# Designing an antibody against the PB1 domain of protein kinase C zeta

This site on the PB1 domain of human protein kinase C zeta sets an acid-rich helix beside a loop of arginine, histidine and glutamine side chains. Water solvates such groups well, so a binder has to repay the cost of covering them with matched charges, hydrogen bonds and a close fit.

Target sequence: RVRLKAHYGGDIFITSVDAATTFEELCEEVRDMCRLHQQHPLTLKWVDSEGDPCTVSSQMELEEAFRLARQCRDEGLIIHVFPS

Starting antibody Fv: VH: QVQLVQSGAEVKKPGASVKVSCKGSGYNFDRGPLHWVRQAPGQRLEWIGEIRPKYGDTYYNQKFKGRVTLTVDISASTAYMELSSLRSEDTAVYYCARPFWKDGDNLLTWVWGQGTLVTVSS VL: DVVMTQSPLSLPVTPGEPASISCRSSQSLLDDNGYTLLNWYLQKPGQSPQLLIYGVSRRASGVPDRFSGSGSGTDFTLKISRVEAEDVGVYYCMQASKTPQTFGQGTKVEIK

Predicted starting complex, target first:
């Protein structure tokens, strides 16, 4: 399991997801956790090892973010959530 | 495949209660909201409320204030809608439904149960 | 509650011809984030509703491109460019921008 720390509107939400979680499942969990309607548009940016926000918008980009986080010995992902 | 399967039709007398079940399969039941909607014969669809199984919070249409209770049993992958103090105007088909982002096409869909007819008559 | 008003309530069509359904809300549906939570559903005879359009103009998964949605603020339109026999049923608009979520009266589309 991978720890997910989501920053939304000045709040921080923490959960765990399976490494096999799809991008669509991740976005559903983020919307649910942040109390956004499931049909609301969403932009996710994960924070890389240099502290830079990198957009994640597909399954492939999510898998890459997980891979890079493990490579840098990170215990999970820090994600910034934007409702647009 | 994602499915929602509801309990069978019910006939009730005024003043009674009804509890409709909705069993989910093909997905992690505690992830995402589940909505309840009803449709009286010849009438528009009417939102009853929603429950977020993972967080346990519920949101109700105030029209049903004090008469509706939404619950879940995560271990059984089943949600319940209980409506009390039934009246003849509560005769309707009751649906559970949830929004779903389909893997691969990144487009929204909704999965609906088959509906449960509740008839309230004396 | 936000009142959703559809027009017409009954729409007899000839297959191959276009159809247009209007939906008006009693309040603006623009939310604080600039998004509009306005959907269209089709309920075919004897079936559960199915999502056609979400967010005013986005087609749901598997919905053919003859369906299109438009509008803003309080006025919204669903168009079917060429009606097919399988398109018969009752069409509903629905808003989720304000609680409670509310539906229009429905527009019954039928072959004449």
């Amino acid at each position: 399991r991978v720890r997910l720390k989501a920053h939304y509107g000045g709040d921080i939400f923490i959960t765990s997801v399976d490494a096999a979680t799809t991008f669509e499942e991740l976005c559903e969990e983020v919307r649910d956790m942040c109390r956004l309607h499931q049909q609301h548009p969403l932009t996710l940016k994960w924070v890389d090892s240099e502290g830079d926000p990198c957009t994640v918008s597909s399954q492939m980009e999510l898998e890459e973010a997980f891979r890079l986080a493990r490579q840098c010995r990170d215990e999970g992902l820090i994600i910034h959530v934007f409702p647009s | 495949q994602v499915q929602l399967v509801q309990s069978g039709a019910e006939v009730k007398k005024p003043g009674a209660s009804v509890k409709v079940s909705c069993k989910g399969s093909g997905y992690n039941f505690d992830r995402g909201p589940l909505h309840w909607v009803r449709q009286a014969p010849g009438q528009r669809l009417e939102w009853i409320g929603e429950i977020r199984p993972k967080y346990g919070d519920t949101y109700y249409n105030q029209k049903f204030k004090g008469r509706v209770t939404l619950t879940v049993d995560i271990s059984a992958s089943t949600a319940y809608m209980e409506l009390s103090s039934l009246r003849s105007e509560d005769t309707a088909v009751y649906y559970c439904a949830r929004p779903f982002w389909k893997d691969g096409d990144n487009l929204l869909t909704w999965v609906w149960g088959q509906g449960t007819l509740v008839t309230v008559s004396s | 509650d936000v009142v959703m008003t559809q027009s017409p309530l009954s729409l007899p069509v000839t297959p191959g011809e276009p159809a247009s359904i209007s939906c008006r809300s009693s309040q603006s549906l623009l939310d604080d984030n600039g998004y509009t939570l306005l959907n269209w559903y089709l309920q075919k005879p004897g079936q559960s509703p199915q999502l056609l359009i979400y967010g005013v103009s986005r087609r749901a998964s598997g919905v053919p491109d003859r369906f299109s949605g438009s509008g803003s603020g309080t006025d919204f339109t669903l168009k079917i460019s060429r009606v097919e026999a399988e398109d018969v049923g009752v069409y509903y608009c629905m808003q989720a921008s304000k609680t409670p979520q509310t539906f229009g009266q429905g527009t019954k589309v039928e072959i004449k």

Binder residues carry H: for the heavy chain or L: for the light chain, and target residues have no prefix. Numbering is sequential along each chain. All structures, and all verdicts on whether binding rises, falls or holds, are computed rather than measured.

1. Is H:P99Y + L:Y35T likely to make the binder stickier toward the target? No, predicted binding is about the same. H:P99 rests against Q38, whereas the tyrosine spans H37, Q38 and Q39 and adds hydrogen bonds. The threonine at L:35 still meets H40 but gives up P41 and a hydrogen bond to the Q39 backbone. Gain and loss may cancel, and the starting design stays.

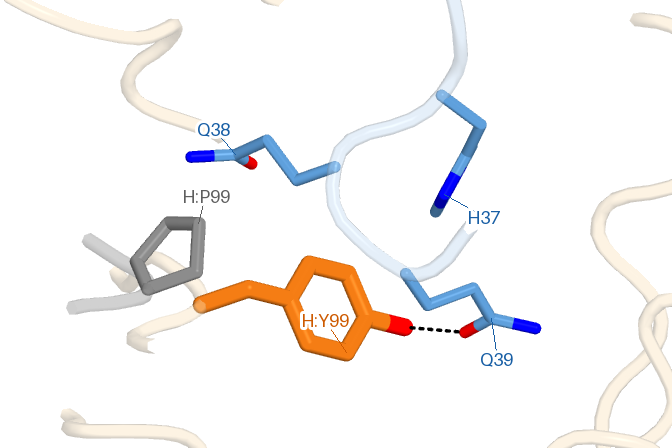
H:P99Y beside H37, Q38 and Q39, with the old side chain gray, the new one orange and target residues blue. Here and below, any dashes link polar atoms that lie close in one sampled model; a bond that most other predictions lack is treated as absent in the text.

2. Is the effect of H:F100V + H:D103Y on affinity enhancing, neutral or detrimental? Neutral, by prediction. Either residue at H:100 only grazes E28. Tyrosine at H:103 removes a negative charge near E24 but sacrifices a hydrogen bond to T22, plausibly an even trade. Neither substitution is kept.

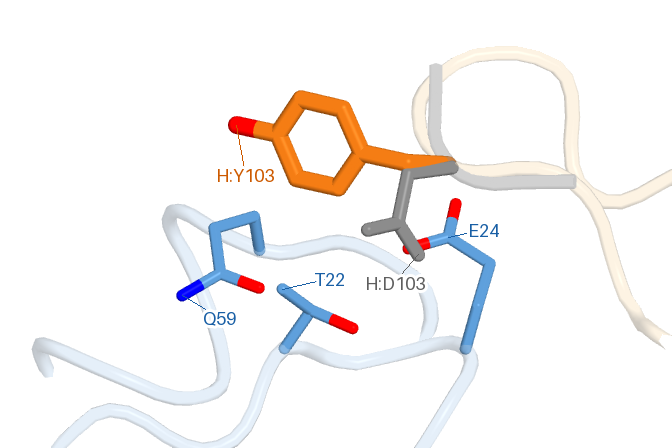
H:D103Y with target residues T22, E24 and Q59.

3. Does H:R31Y + H:D103Y disrupt association with the target? Yes, modelled association weakens, and the pair is dropped. H:Y31 turns the arginine's glancing contacts into a hydrogen bond to T21 and packing against E25 and E29, while H:Y103 leaves T22 for E24 and Q59. Nearby, H:R52 loses its packing against R35 and H:Y55 parts from M33, which may outweigh those additions.

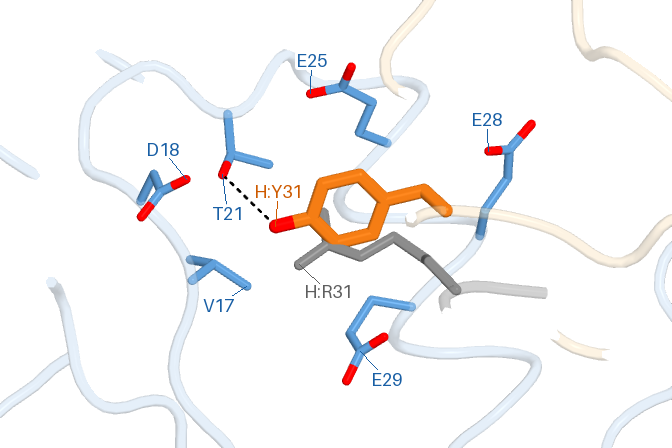
H:R31Y among target residues including T21, E25, E28 and E29.

4. Say we put H:Y55K + H:D103T into the binder: gain, loss or no real change? A predicted loss, so the starting design stands. H:Y55 hydrogen-bonds to E29 and lies across D32, M33 and R35, but lysine finds no lasting partner despite the nearby acids. H:T103 exchanges the aspartate's bond to T22 for one to E24. Losing the ring's broad contact is the likelier cause.

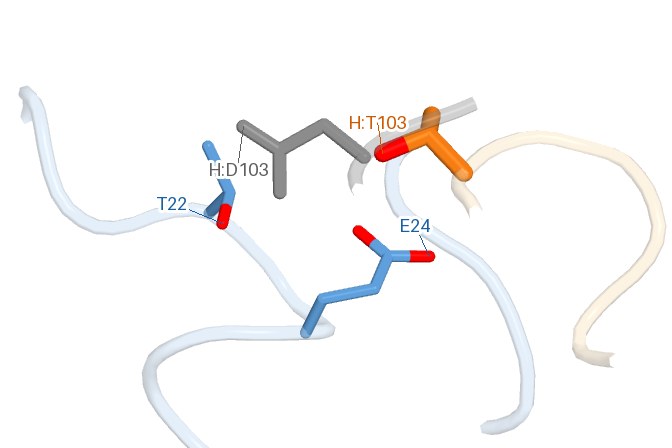
H:D103T with target residues T22 and E24.

5. Up, down or flat: where does binding go after L:L37F + L:Q101Y? Up, in the prediction, making this the best design so far. L:F37 keeps the leucine's contacts with H37 and Q39 and also reaches H40. L:Y101, like the glutamine before it, only brushes the target loop. A broad, flat ring at L:37 may suit this histidine-bearing surface, although the two substitutions are not tested separately.

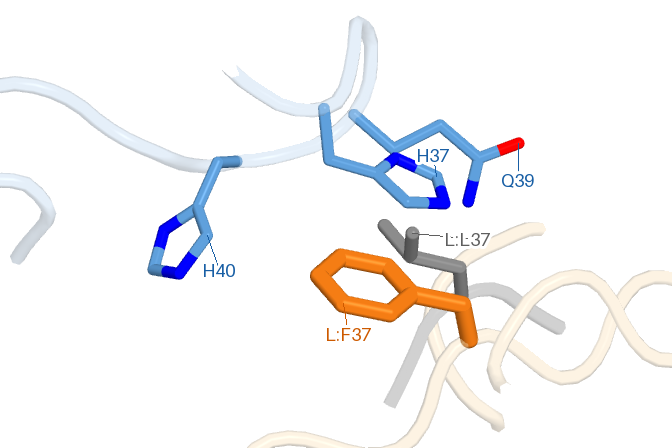
L:L37F with target residues H37, Q39 and H40.

6. Would you label H:P99L + L:Y35M a gain, a loss or neutral for binding? Neutral, as computed, and it is not carried forward. Leucine extends the proline's contact from Q38 to Q39. Methionine still covers H40 and P41 but lacks the tyrosine's contact with S84 and its hydrogen bond to the P83 backbone. The changes may offset each other.

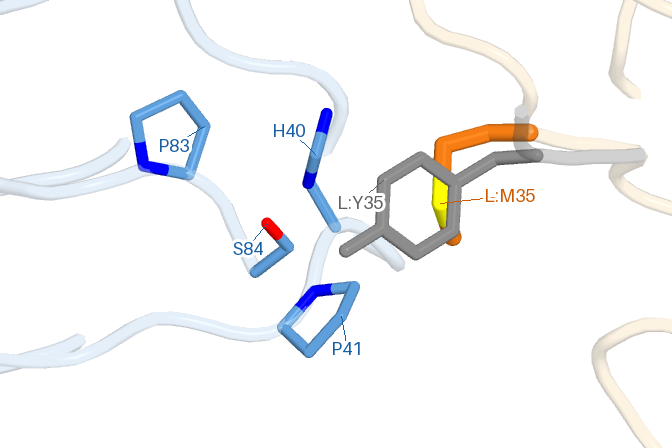
L:Y35M with target residues H40, P41, P83 and S84.

7. Is H:P33T + L:F37Y likely to make the binder stickier? No, it is predicted to be less sticky and is set aside. Both positions keep their packing and add a hydrogen bond, H:T33 to Q38 and L:Y37 to H40. However, the H:R52 salt bridge to D32 disappears, as do H:Y55's contacts with E29 and M33. A hydroxyl must shed water to enter an interface, and the new bonds may not repay that cost.

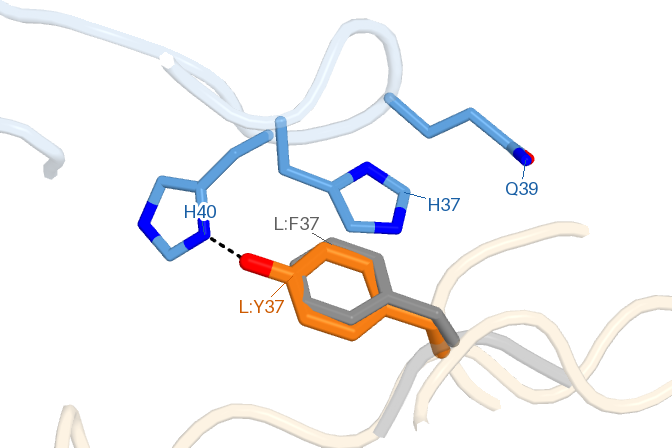
L:F37Y with target residues H37, Q39 and H40.

8. How would you classify H:D30H + H:D57E: enhancing, neutral or detrimental? Neutral for predicted affinity, so the fifth design remains the best so far. H:D30 scarcely reaches D32, and histidine makes no stable contact. H:E57 preserves the salt bridge to R35, suggesting that either acid can supply the charge.

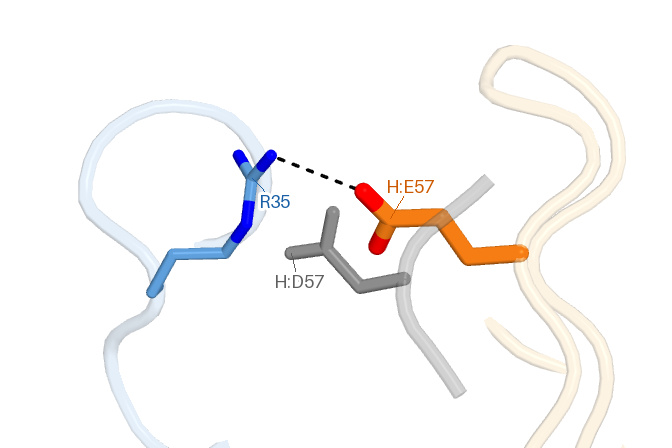
H:D57E with target residue R35.

9. Does H:P53L + H:N106K disrupt association? No, association is predicted to improve, and this becomes the best design so far. Neither position has a persistent target contact before or after, so direct contacts do not explain the result. Elsewhere, H:D105 gains contact with C27 and a salt bridge to the target's R31, while H:R31 loses its bridge to E25. A shift in loop shape is one possible cause.

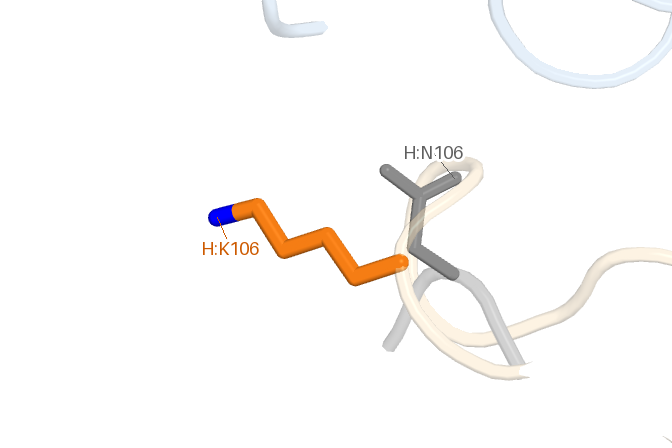
H:N106K, with no target residue near enough to be drawn.

10. Suppose we build in L:D31Y + L:A96N: gain, loss or no real change? A slight predicted gain, and both are carried forward. L:D31 only skims H40, whereas the tyrosine settles against H37. L:N96 retains the alanine's backbone hydrogen bond to H37 and adds a bond to Q39. H:H35 and H:E50 also gain hydrogen bonds to Q38, so better pairing of the target's glutamines may contribute.

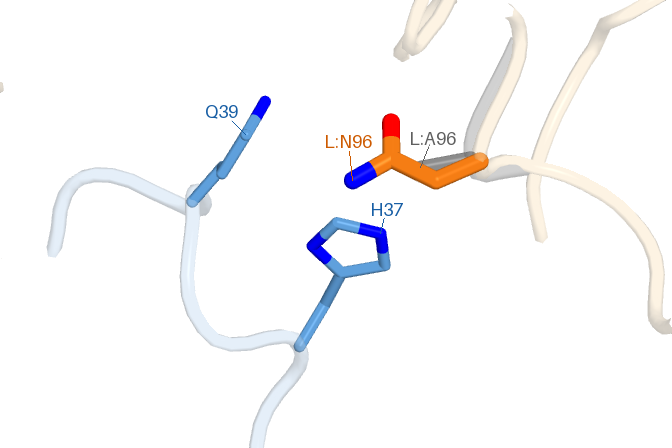
L:A96N with target residues H37 and Q39.

11. Is binding up, down or flat after L:N33D + L:F37Y? Probably down, though the prediction is uncertain, and the pair is not kept. L:N33 lies against H40 and hydrogen-bonds to it, while aspartate makes only marginal contact. L:Y37 supplies its own bond to H40, but H:H35 and H:E50 release Q38. The new hydroxyl apparently fails to make up for these losses.

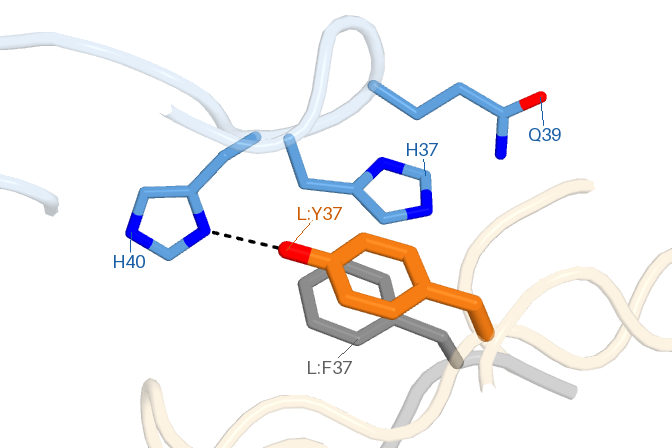
L:F37Y beside target residues H37, Q39 and H40.

12. Which label fits H:Y55K + H:D105L: gain, loss or neutral? Loss, in computed binding, and both are discarded. Lysine again abandons the tyrosine's contacts with D32 and M33. H:L105 keeps F23 and C27 and reaches L42, but cannot form the aspartate's salt bridge to the target's R31. The extra nonpolar contact seems too little to replace the ring and the charge pair.

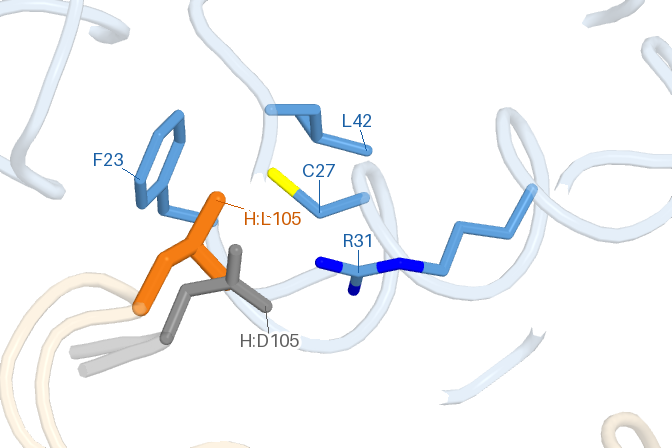
H:D105L with target residues F23, C27, R31 and L42.

13. Is L:F37Y + L:N96A likely to give a stickier binder? No, a less sticky one is expected, so the tenth design stays. Tyrosine again adds a hydrogen bond to H40. Alanine holds the backbone bond to H37 but loses the asparagine's bond to Q39, and the bonds from H:H35 and H:E50 to Q38 vanish too. Either substitution could be responsible.

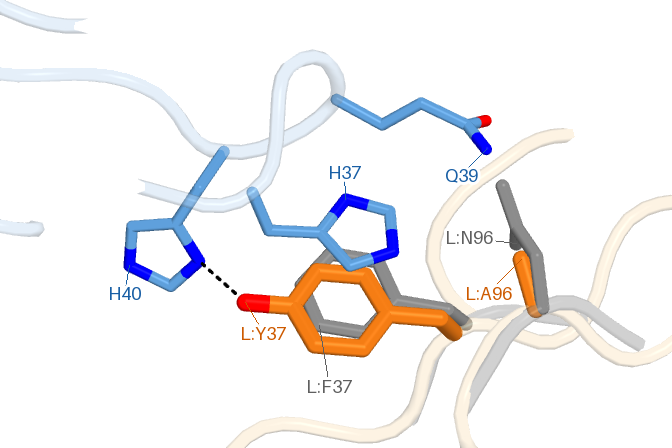
L:F37Y + L:N96A with target residues H37, Q39 and H40.

14. Is H:R31E + L:N96Q enhancing, neutral or detrimental to affinity? Detrimental, by prediction, and it is not adopted. H:R31 forms a salt bridge with E29, whereas glutamate puts a negative charge beside both E29 and D32. L:Q96 preserves the asparagine's bonds to H37 and Q39, which makes repulsion from the acidic helix the more plausible explanation.

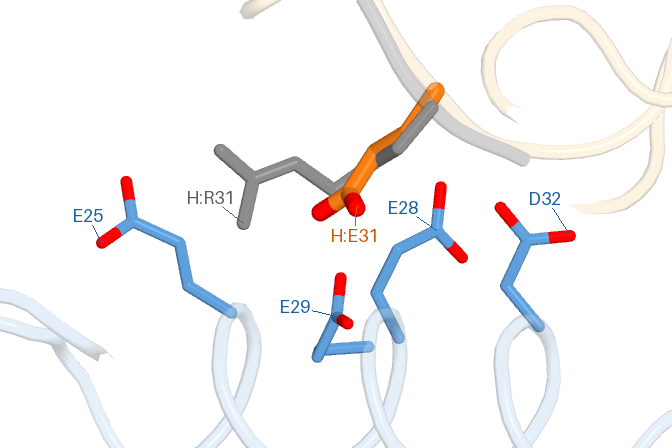
H:R31E with target residues E25, E28, E29 and D32.

15. Does H:D57E + L:N96A disrupt association? Yes, modelled association is weaker, and the pair is rejected. H:E57 maintains the bridge to R35, while alanine again forfeits the bond to Q39 and H:H35 and H:E50 let go of Q38. Since H:D57E is part of a neutral pair in the eighth design, suspicion falls mainly on L:N96A.

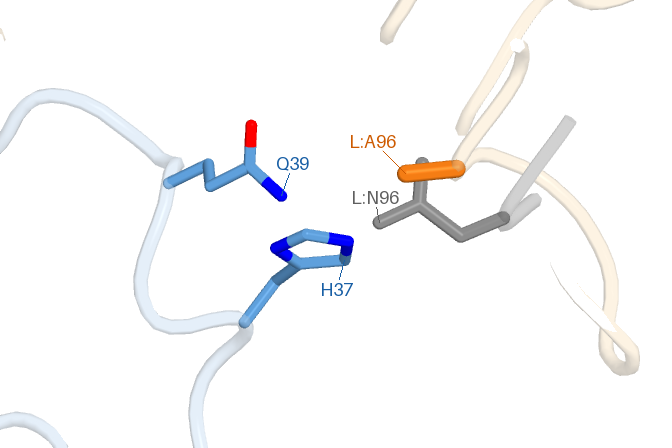
L:N96A with target residues H37 and Q39.

The best design overall is the tenth, which carries H:P53L + H:N106K + L:D31Y + L:L37F + L:A96N + L:Q101Y. It is predicted to bind far better than the starting antibody, with moderate confidence in the modelled interface.

Final sequence: VH: QVQLVQSGAEVKKPGASVKVSCKGSGYNFDRGPLHWVRQAPGQRLEWIGEIRLKYGDTYYNQKFKGRVTLTVDISASTAYMELSSLRSEDTAVYYCARPFWKDGDKLLTWVWGQGTLVTVSS VL: DVVMTQSPLSLPVTPGEPASISCRSSQSLLYDNGYTFLNWYLQKPGQSPQLLIYGVSRRASGVPDRFSGSGSGTDFTLKISRVEAEDVGVYYCMQNSKTPYTFGQGTKVEIK

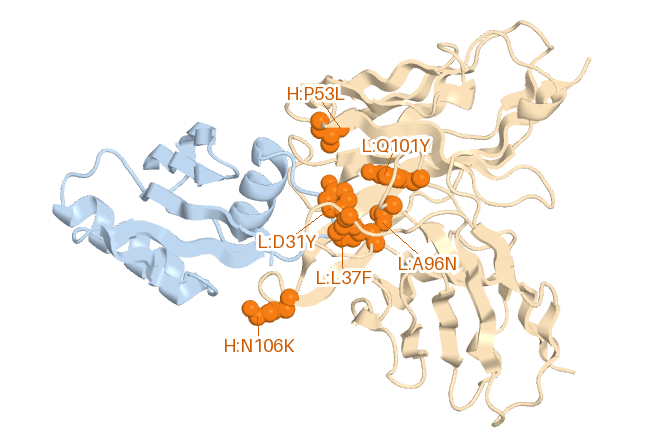
The final complex, with the target pale blue, the binder pale orange and side chains that differ from the start as orange spheres.

Along the target's helix, the predictions favor matched charges. H:R31 and H:K54 face E29, H:R98 faces E28 and H:R52 faces D32, while the acids H:D105 and H:D57 meet the target's R31 and neighboring R35. The ring of H:Y55 covers D32 and M33.

Around the loop from H37 to P41, they favor aromatic packing supported by neutral hydrogen-bonding groups. H:W101, L:Y31, L:Y35 and L:F37 supply rings, L:N33 bonds to H40, L:N39 and L:N96 bond to Q39, and H:H35 joins the acidic H:E50 in holding Q38. The pair H:L53 and H:K106 is also favored, apparently indirectly.

Because every substitution is tested with a partner, the cautions are inferences. The predictions argue against an acid at H:31, lysine at H:55, a return to alanine at L:96, and tyrosine in place of phenylalanine at L:37, even though its hydroxyl adds a hydrogen bond.